# Editing a minibinder against a ComF family protein

The target is a ComF family protein from an uncultured Clostridium species.

Target sequence: MEGLGIVKYLFNCLLEIVYPRAYKCISCKMDIDEDVLCSKCLSQSSEANGSYKTLDIEKMYSCRYYSDSMRKLIVAYKSKKNFEVGEYFIKILIDKIEKEKIEFDLITFVPSSKVTIRKRGFDHGRYLAKGISSYFNKEIIEILYKTENSKEQKKLSAYERRKNMESAFKIIEKKSSVDGKRILFIDDILTTGYTVSICKSIIEKSYKVDIIPLTVIKSSI

Starting binder sequence: QLDEEIDEIEAELYEMEDNAFEEYLDRFDDLHDRAYRRAEGLGEDEQEELFAEANEEQIELFEEYMDREDELDQQLEEAIEELEERAAAQ

Computed backbone of the complex, before any changes:
Amino acid sequence: MEGLGIVKYLFNCLLEIVYPRAYKCISCKMDIDEDVLCSKCLSQSSEANGSYKTLDIEKMYSCRYYSDSMRKLIVAYKSKKNFEVGEYFIKILIDKIEKEKIEFDLITFVPSSKVTIRKRGFDHGRYLAKGISSYFNKEIIEILYKTENSKEQKKLSAYERRKNMESAFKIIEKKSSVDGKRILFIDDILTTGYTVSICKSIIEKSYKVDIIPLTVIKSSI
Amino acid sequence: QLDEEIDEIEAELYEMEDNAFEEYLDRFDDLHDRAYRRAEGLGEDEQEELFAEANEEQIELFEEYMDREDELDQQLEEAIEELEERAAAQ
């Protein structure tokens, strides 16, 4: 009767030899053992060390520089619901936070519109924020929401367009307990810093908080 | 049926949104490449001014993309509403 356990063990070993787990590099499609990119495609992007100043933001953090391979990850995550890429993004966000020793009390994120969430089945920012929240055991707080669409928009000047962007985000009025907190702000995956600048300004008008912006991909411009 | 028509419209509009996003990335790539080439050999002050100009262009490209996305969202909502109204009138 001992042979049944040994036979099952040997069969499972054979299956791993015959059918090893295989992933495909999102960028070049070659077979890889794990991760979402092969080492060649990953090397197209450098790690972004430290923080940088952009617009009216004194300290912004990013994980990696933009590249063709990173572009393909962004598209796979945002357009095709590739959660393996989502897990990779969460991993490098966590690594960046630990490497830079970023200290924070709460997590928030740039919200998607309700229409976008319905269409795609999830909020990209919330998904990333949940991964970080689970790892660091820090609460996610929803401070902003994105307004529903406007049915009538006229051609706007650059100044008017920027003001229109500012009106696209609103405070969720019930969060009076955040004053004095350091809030990790998860930005869009690829950003100019413009959206986070607007969101930061709106939040800081309503609350006395320290906003710490973090995004996955830094523009090289 | 109504459900099938809605599914077809949603699939079409989602594809158009994906295409709009990739068109934005194409224009972003072009802007990025041009800025890098112009910055070669410039001093730090000249590079800073160049990148500030490129950043303003990048913001404009992003705003154009957001406007297109909002337009597609409106088209989808209107198309679904029209289908639902026609089905209810039958």

Every structure and outcome here is a computer prediction, and none has been measured in the lab.

## F51I

The first candidate makes the edit F51I in the binder's second helix, and it is predicted to be neutral. Phenylalanine rests against the target's I221, and isoleucine does the same, which suggests that this nonpolar contact does not need an aromatic ring. The starting design remains the current lead.

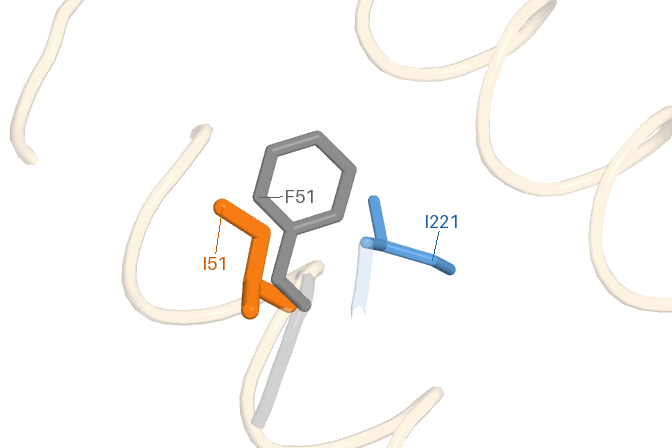
F51I beside the target's I221, with the old side chain in gray, the new one in orange and the target in blue. Throughout, dashed lines are the polar contacts of just the one model drawn; the text goes by what most predictions agree on, which may be fewer bonds.

## D29N, E56R, D67S and E81D

Together, D29N, E56R, D67S and E81D are expected to hurt. In the first helix, the binder's D29 forms a hydrogen bond with the target's Y66 and a salt bridge with its R71. Uncharged asparagine still lies against Y66 but makes neither bond, and the backbone of binder L25 also loses its hydrogen bond to R71. D67S gives up a salt bridge to the target's R161, while positions 56 and 81 have little or no contact either way. Losing acidic partners for the arginines is a plausible cause, though no edit is isolated.

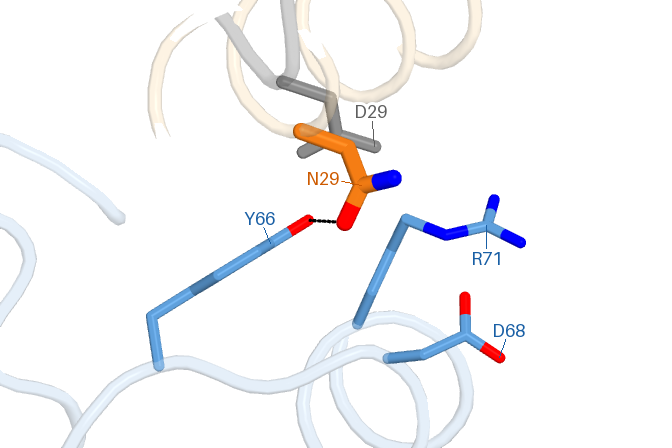
D29N with the target's Y66, D68 and R71.

## D73E

Lengthening an acidic side chain in the second helix with D73E leaves predicted binding about the same. Glutamate keeps the contact with the target's V115 and adds a hydrogen bond to its S113. The new bond brings no clear advantage, and the current lead keeps D73.

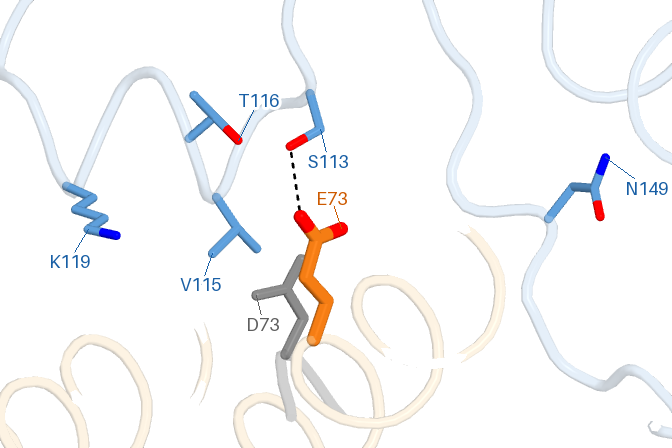
D73E near the target's S113, V115 and T116.

## F21Q

F21Q, in the first helix, is predicted to weaken binding. The phenylalanine sits against the target's I74 and K78, and with glutamine there the binder can no longer be placed reliably. Isoleucine and the long hydrocarbon stem of lysine offer a greasy surface, which a polar amide probably suits poorly. The edit is dropped.

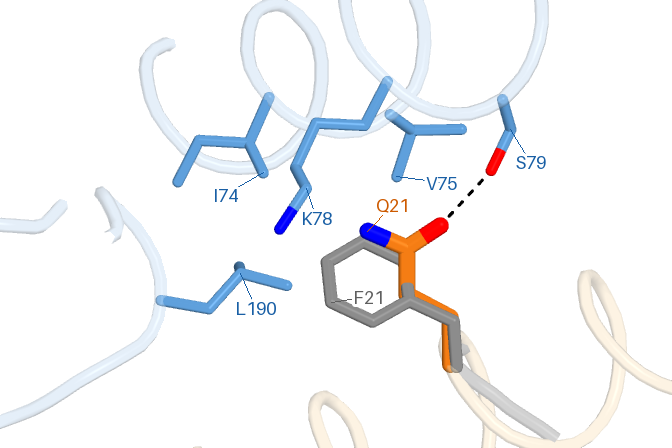
F21Q among the target's I74, V75 and K78.

## F28Y

Adding a hydroxyl group with F28Y makes no appreciable difference to the modelled interface's standing. The phenylalanine, in the first helix, touches the target's Y66 and S219. Tyrosine lies against Y66 and I221 and forms hydrogen bonds to S219 and the backbone of S220. Those bonds may only repay the cost of taking the hydroxyl out of water. F28 stays.

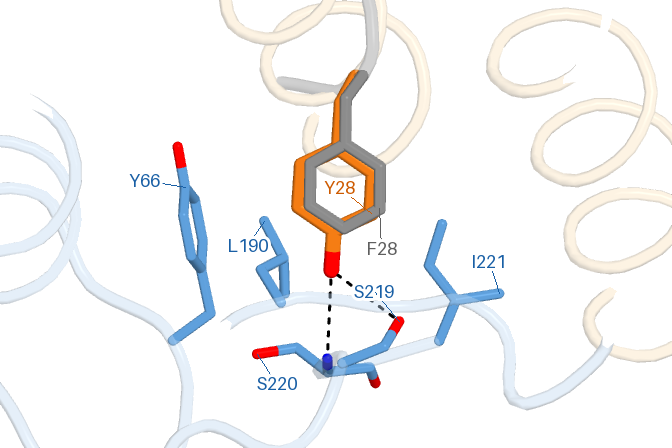
F28Y with the target's Y66, S219, S220 and I221.

## N55F

With N55F in the second helix, the modelled interface improves. Asparagine only grazes the target's L55, T192 and I221, whereas phenylalanine settles against L55 and T192. A large nonpolar side chain probably fills space that the small polar one leaves open.

Other contacts shift too: binder D70 gains a salt bridge to the target's K146, while binder E17 loses its bridge to K119. This candidate becomes the current lead.

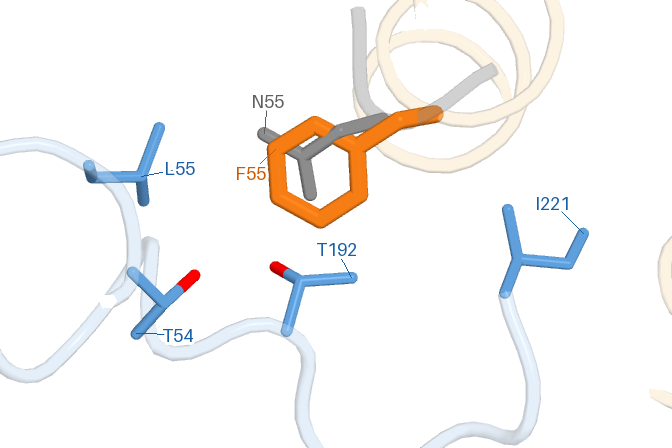
N55F with the target's T54, L55, T192 and I221.

## E17L, L25E, F28Y and Y36V

The first-helix edits E17L, L25E, F28Y and Y36V are computed to be strongly unfavorable as a set. In the current lead, L25 leans on the target's R71, F28 touches its Y66 and I221, Y36 bonds to the backbone of its S220, and E17 just reaches its K119. The candidate yields no trustworthy arrangement of the complex, so its new contacts are unknown. Since F28Y alone is neutral in the starting design, suspicion falls more on the other edits, but they cannot be separated here.

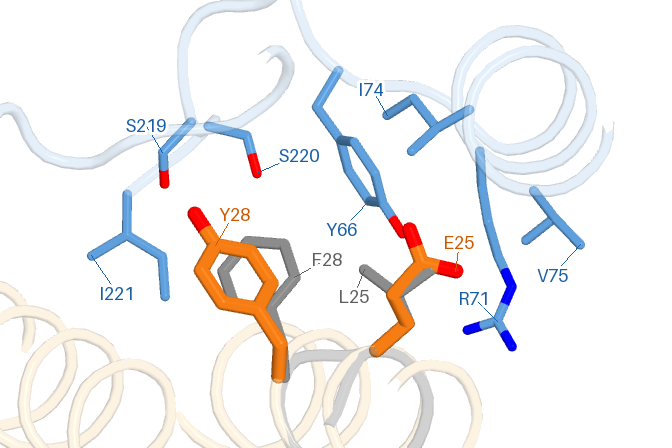
F28Y and L25E overlaid on the earlier design's pose, near the target's Y66, R71 and S220.

## L13F

The next candidate carries L13F, which is predicted to be neutral. Neither leucine nor phenylalanine makes a lasting contact with the target from this spot in the first helix, so the extra bulk appears to have nothing to act on. The edit is not kept.

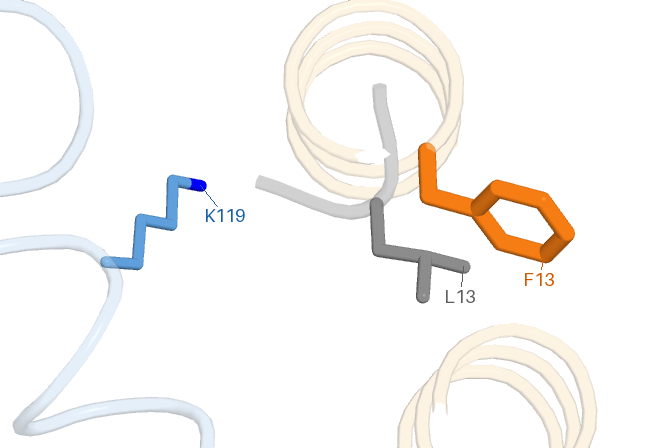
L13F with the target's K119.

## L25A

Trimming a side chain with L25A is expected to hurt badly. The binder's leucine lies along the target's R71 while its backbone forms a hydrogen bond with the same residue. With alanine, the binder's position on the target becomes uncertain. Alanine still has the backbone atoms for that bond, so the likely loss is leucine's nonpolar bulk, which may hold the arginine in place for the binder's nearby acids. L25 stays.

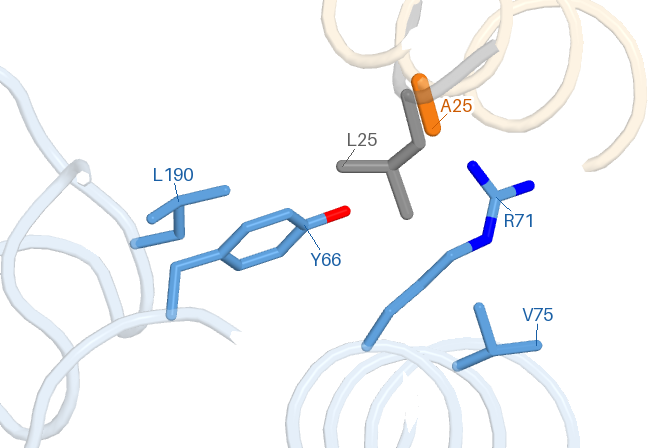
L25A overlaid on the earlier design's pose, with the target's Y66, R71, V75 and L190.

## E63I

E63I, in the second helix, is predicted to strengthen binding. The glutamate has a salt bridge to the target's R161 and a hydrogen bond to its Y194. Isoleucine gives up those bonds and nestles against both residues, and binder E56 picks up a salt bridge to the target's R162.

An arginine's stem and a tyrosine's ring both offer nonpolar surface, and covering it may be worth more than the polar bonds, which compete with water. E63I joins N55F in the current lead.

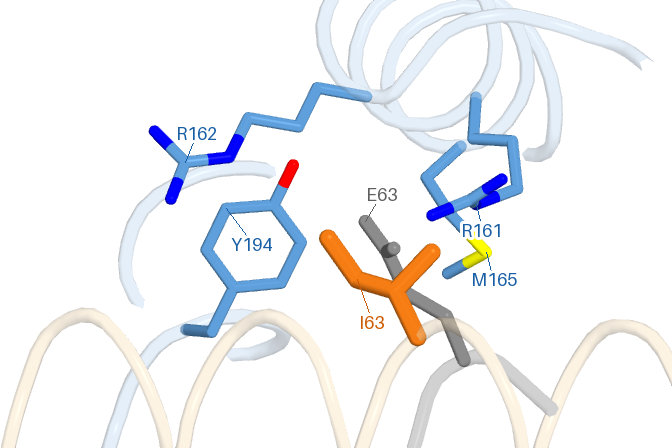
E63I among the target's R161, R162, M165 and Y194.

## E17D

When E17D shortens an acid in the first helix, the modelled interface deteriorates. Glutamate only skims the target's V115 and K119, while aspartate forms salt bridges with K119 and R120. Elsewhere, however, the binder's E22, F28 and E56 lose contacts with the target's V75, I221 and R162, respectively. The local contacts do not explain the result, although the distant losses might. The current lead keeps E17.

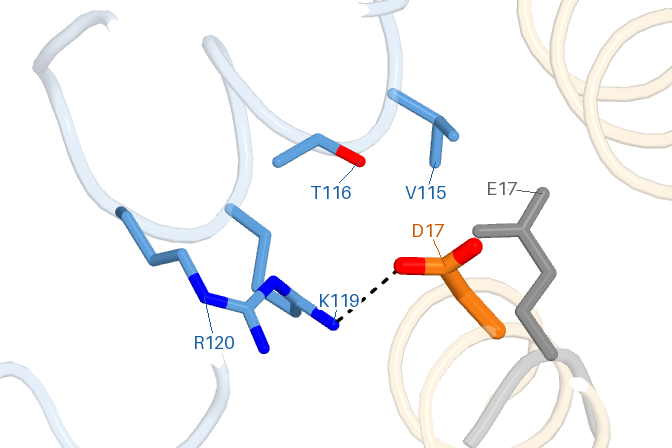
E17D with the target's V115, T116, K119 and R120.

## E10L, Y14F, L25R and E64D

A candidate combining E10L, Y14F, L25R and E64D is predicted to weaken binding greatly. Beforehand, binder E10 pairs with the target's R118, Y14 rests on its K119, L25 lies along its R71, and E64 hardly reaches its R161. Afterward there is no dependable placement to inspect. L25R is a reasonable suspect, because it removes the leucine and puts a positive charge beside an arginine, but the other edits may contribute. None is kept.

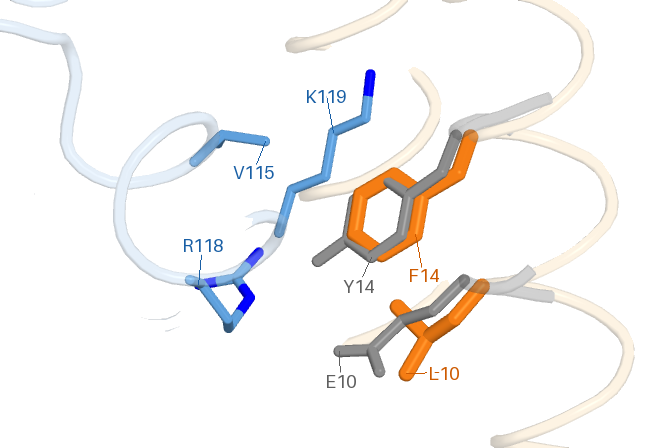
Y14F and E10L overlaid on the earlier design's pose, with the target's V115, R118 and K119.

## Y14D

On its own, Y14D is expected neither to help nor to hurt. Aspartate keeps the tyrosine's contact with the target's K119 and adds a salt bridge to its R120, and the binder's D18 and D73 gain bridges to the same basic patch. The patch seems to accept either a ring or an acid from position 14. The current lead is unchanged.

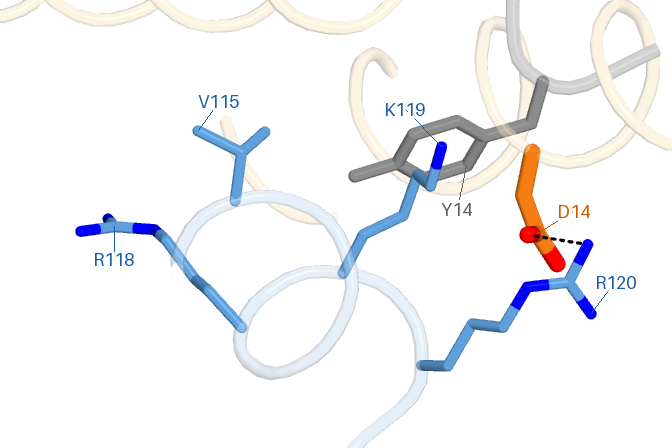
Y14D near the target's R118, K119 and R120.

## D29F, M66T, D67W and E77Y

The set D29F, M66T, D67W and E77Y is computed to be unfavorable. Phenylalanine at binder position 29 touches the target's Y66, R71 and L190 but lacks the aspartate's hydrogen bond and salt bridge, and binder L25 loses its hold on R71. M66T leaves only a faint contact with the target's M165. The new tryptophan spreads across the target's N149, L156, R161 and N164, where aspartate made little contact, and position 77 stays peripheral.

The added aromatic surface may fail to offset the disruption around R71 and M165, though the blame cannot be divided. All four edits are dropped.

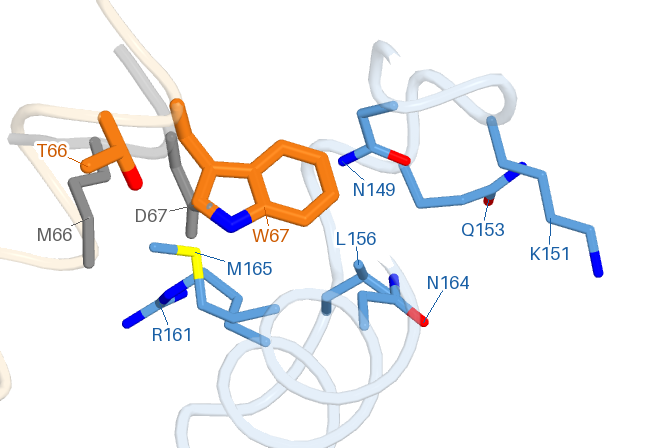
D67W and M66T with the target's N149, L156, R161, N164 and M165.

## D18S

Predicted binding holds steady with D18S. The aspartate's salt bridge to the target's K119 disappears, and serine only brushes its S79. Meanwhile, binder Y14 gains hydrogen bonds to the target's backbone at K78 and S79, which may compensate. D18 is retained.

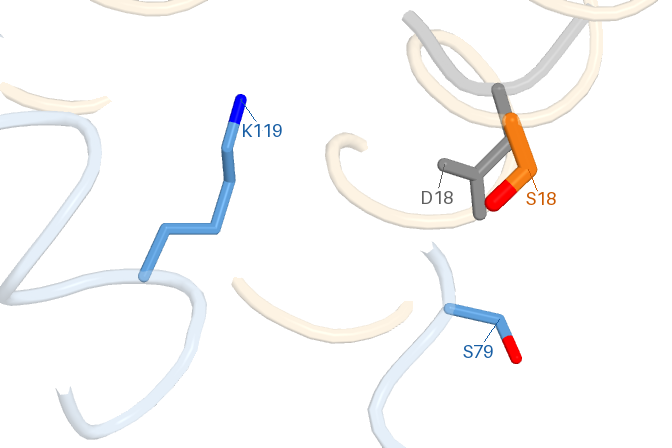
D18S with the target's S79 and K119.

## E22K, F28T, F55L and E71L

Applied together, E22K, F28T, F55L and E71L are predicted to be deleterious. Lysine at position 22 still touches the target's V75, and leucine at binder position 55 still meets the target's L55 and T192. F28T, however, abandons the target's Y66 and I221, and E71L loses contact with its K154. The backbone hydrogen bond from binder L25 to the target's R71 also goes. Removing the ring at position 28 is one plausible cause among several, and the candidate is set aside.

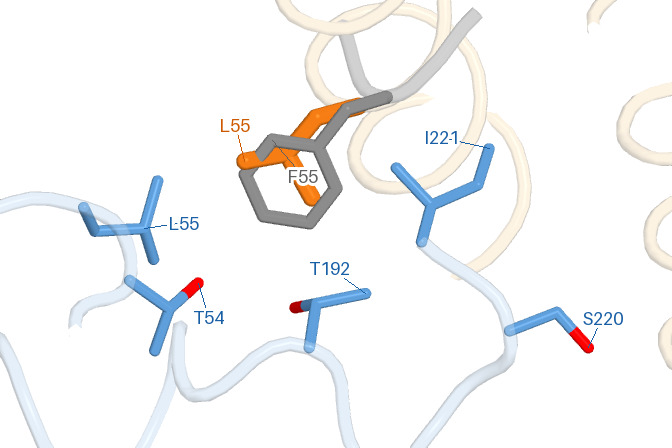
The binder's F55L with the target's T54, L55 and T192.

## Y14D, F21L, F62E and L76F

Applied together, Y14D, F21L, F62E and L76F are predicted to be beneficial. Aspartate at position 14 turns a simple contact with the target's K119 into a salt bridge. Leucine keeps position 21 nonpolar, touching the target's V75 and K78 where phenylalanine touched I74 and K78.

In the second helix, F62 scarcely reaches the target's T195, but glutamate forms hydrogen bonds with T191 and T192, including the backbone of T192. Hydroxyls and backbone amides are natural partners for a carboxylate. L76F takes a side chain from the fringe of the target's V115 and R118 to rest against K119.

The new bonds at position 62 are an appealing explanation, but only Y14D has been tried alone, with a neutral result, so the credit belongs to the group. All four edits enter the current lead.

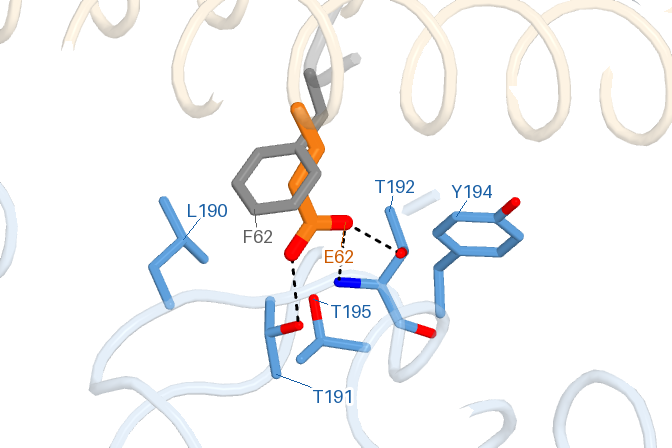
F62E with the target's T191, T192 and T195.

## E48Q

Removing a charge with E48Q is computed to be neutral. Neither side chain engages the target consistently from this part of the second helix, which fits the lack of effect. E48 stays.

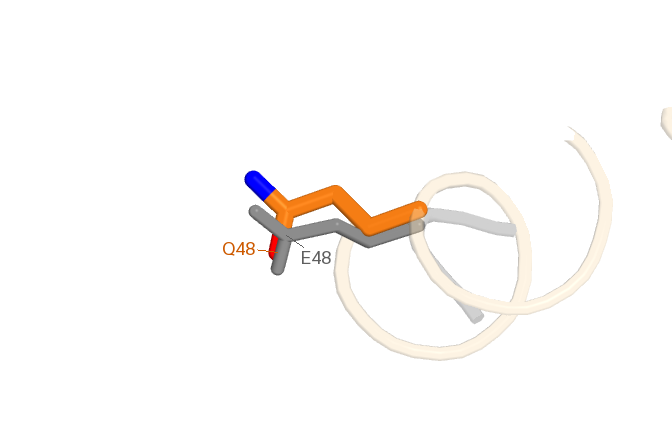
E48Q, with no target residue near enough to be drawn.

## The final design

The best design overall carries Y14D, F21L, N55F, F62E, E63I and L76F. It is predicted to bind far better than the starting design, and its interface is modelled with confidence.

Final sequence: QLDEEIDEIEAELDEMEDNALEEYLDRFDDLHDRAYRRAEGLGEDEQEELFAEAFEEQIELEIEYMDREDELDQQFEEAIEELEERAAAQ

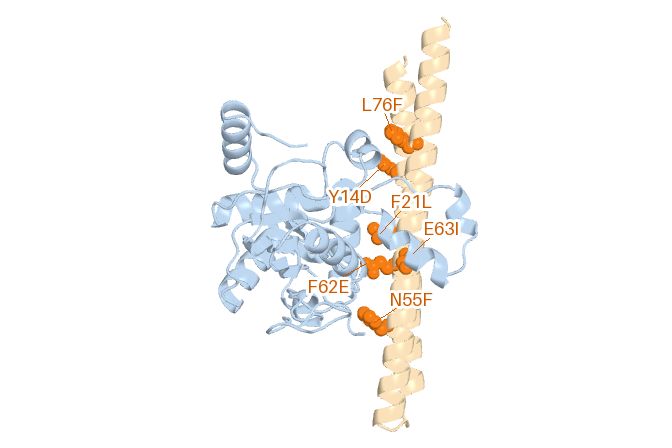
The whole final complex, with the target in pale blue, the binder in pale orange and the side chains that differ from the start as orange spheres.

## What this target wants from a binder

The predictions favor substantial nonpolar side chains at binder positions 21, 25, 55 and 63, each supported by a single edit. In the first helix, that means leucine at 25 against the target's R71, and phenylalanine or leucine at 21 beside its K78. In the second, it means phenylalanine at 55 against the target's L55 and T192, and isoleucine at 63 against its R161 and Y194.

Around these, the favored design places acids: D26 and D29 at the target's R71, E62 at its T191 and T192, D14 and E17 at its K119 and R120, and E56 and E60 at its R162. It also keeps an aromatic ring at binder position 28 beside the target's Y66, and methionine at binder position 66 against its M165. Support for these choices is weaker, coming mostly from combined edits or modelled contacts.

The predictions argue against shrinking L25, putting glutamine at 21 or shortening E17. Combinations that place a charge at 25, replace D29 or remove the ring at 28 also fare poorly. Single edits away from the target change little, and an extra hydrogen bond or salt bridge does not by itself guarantee better predicted binding.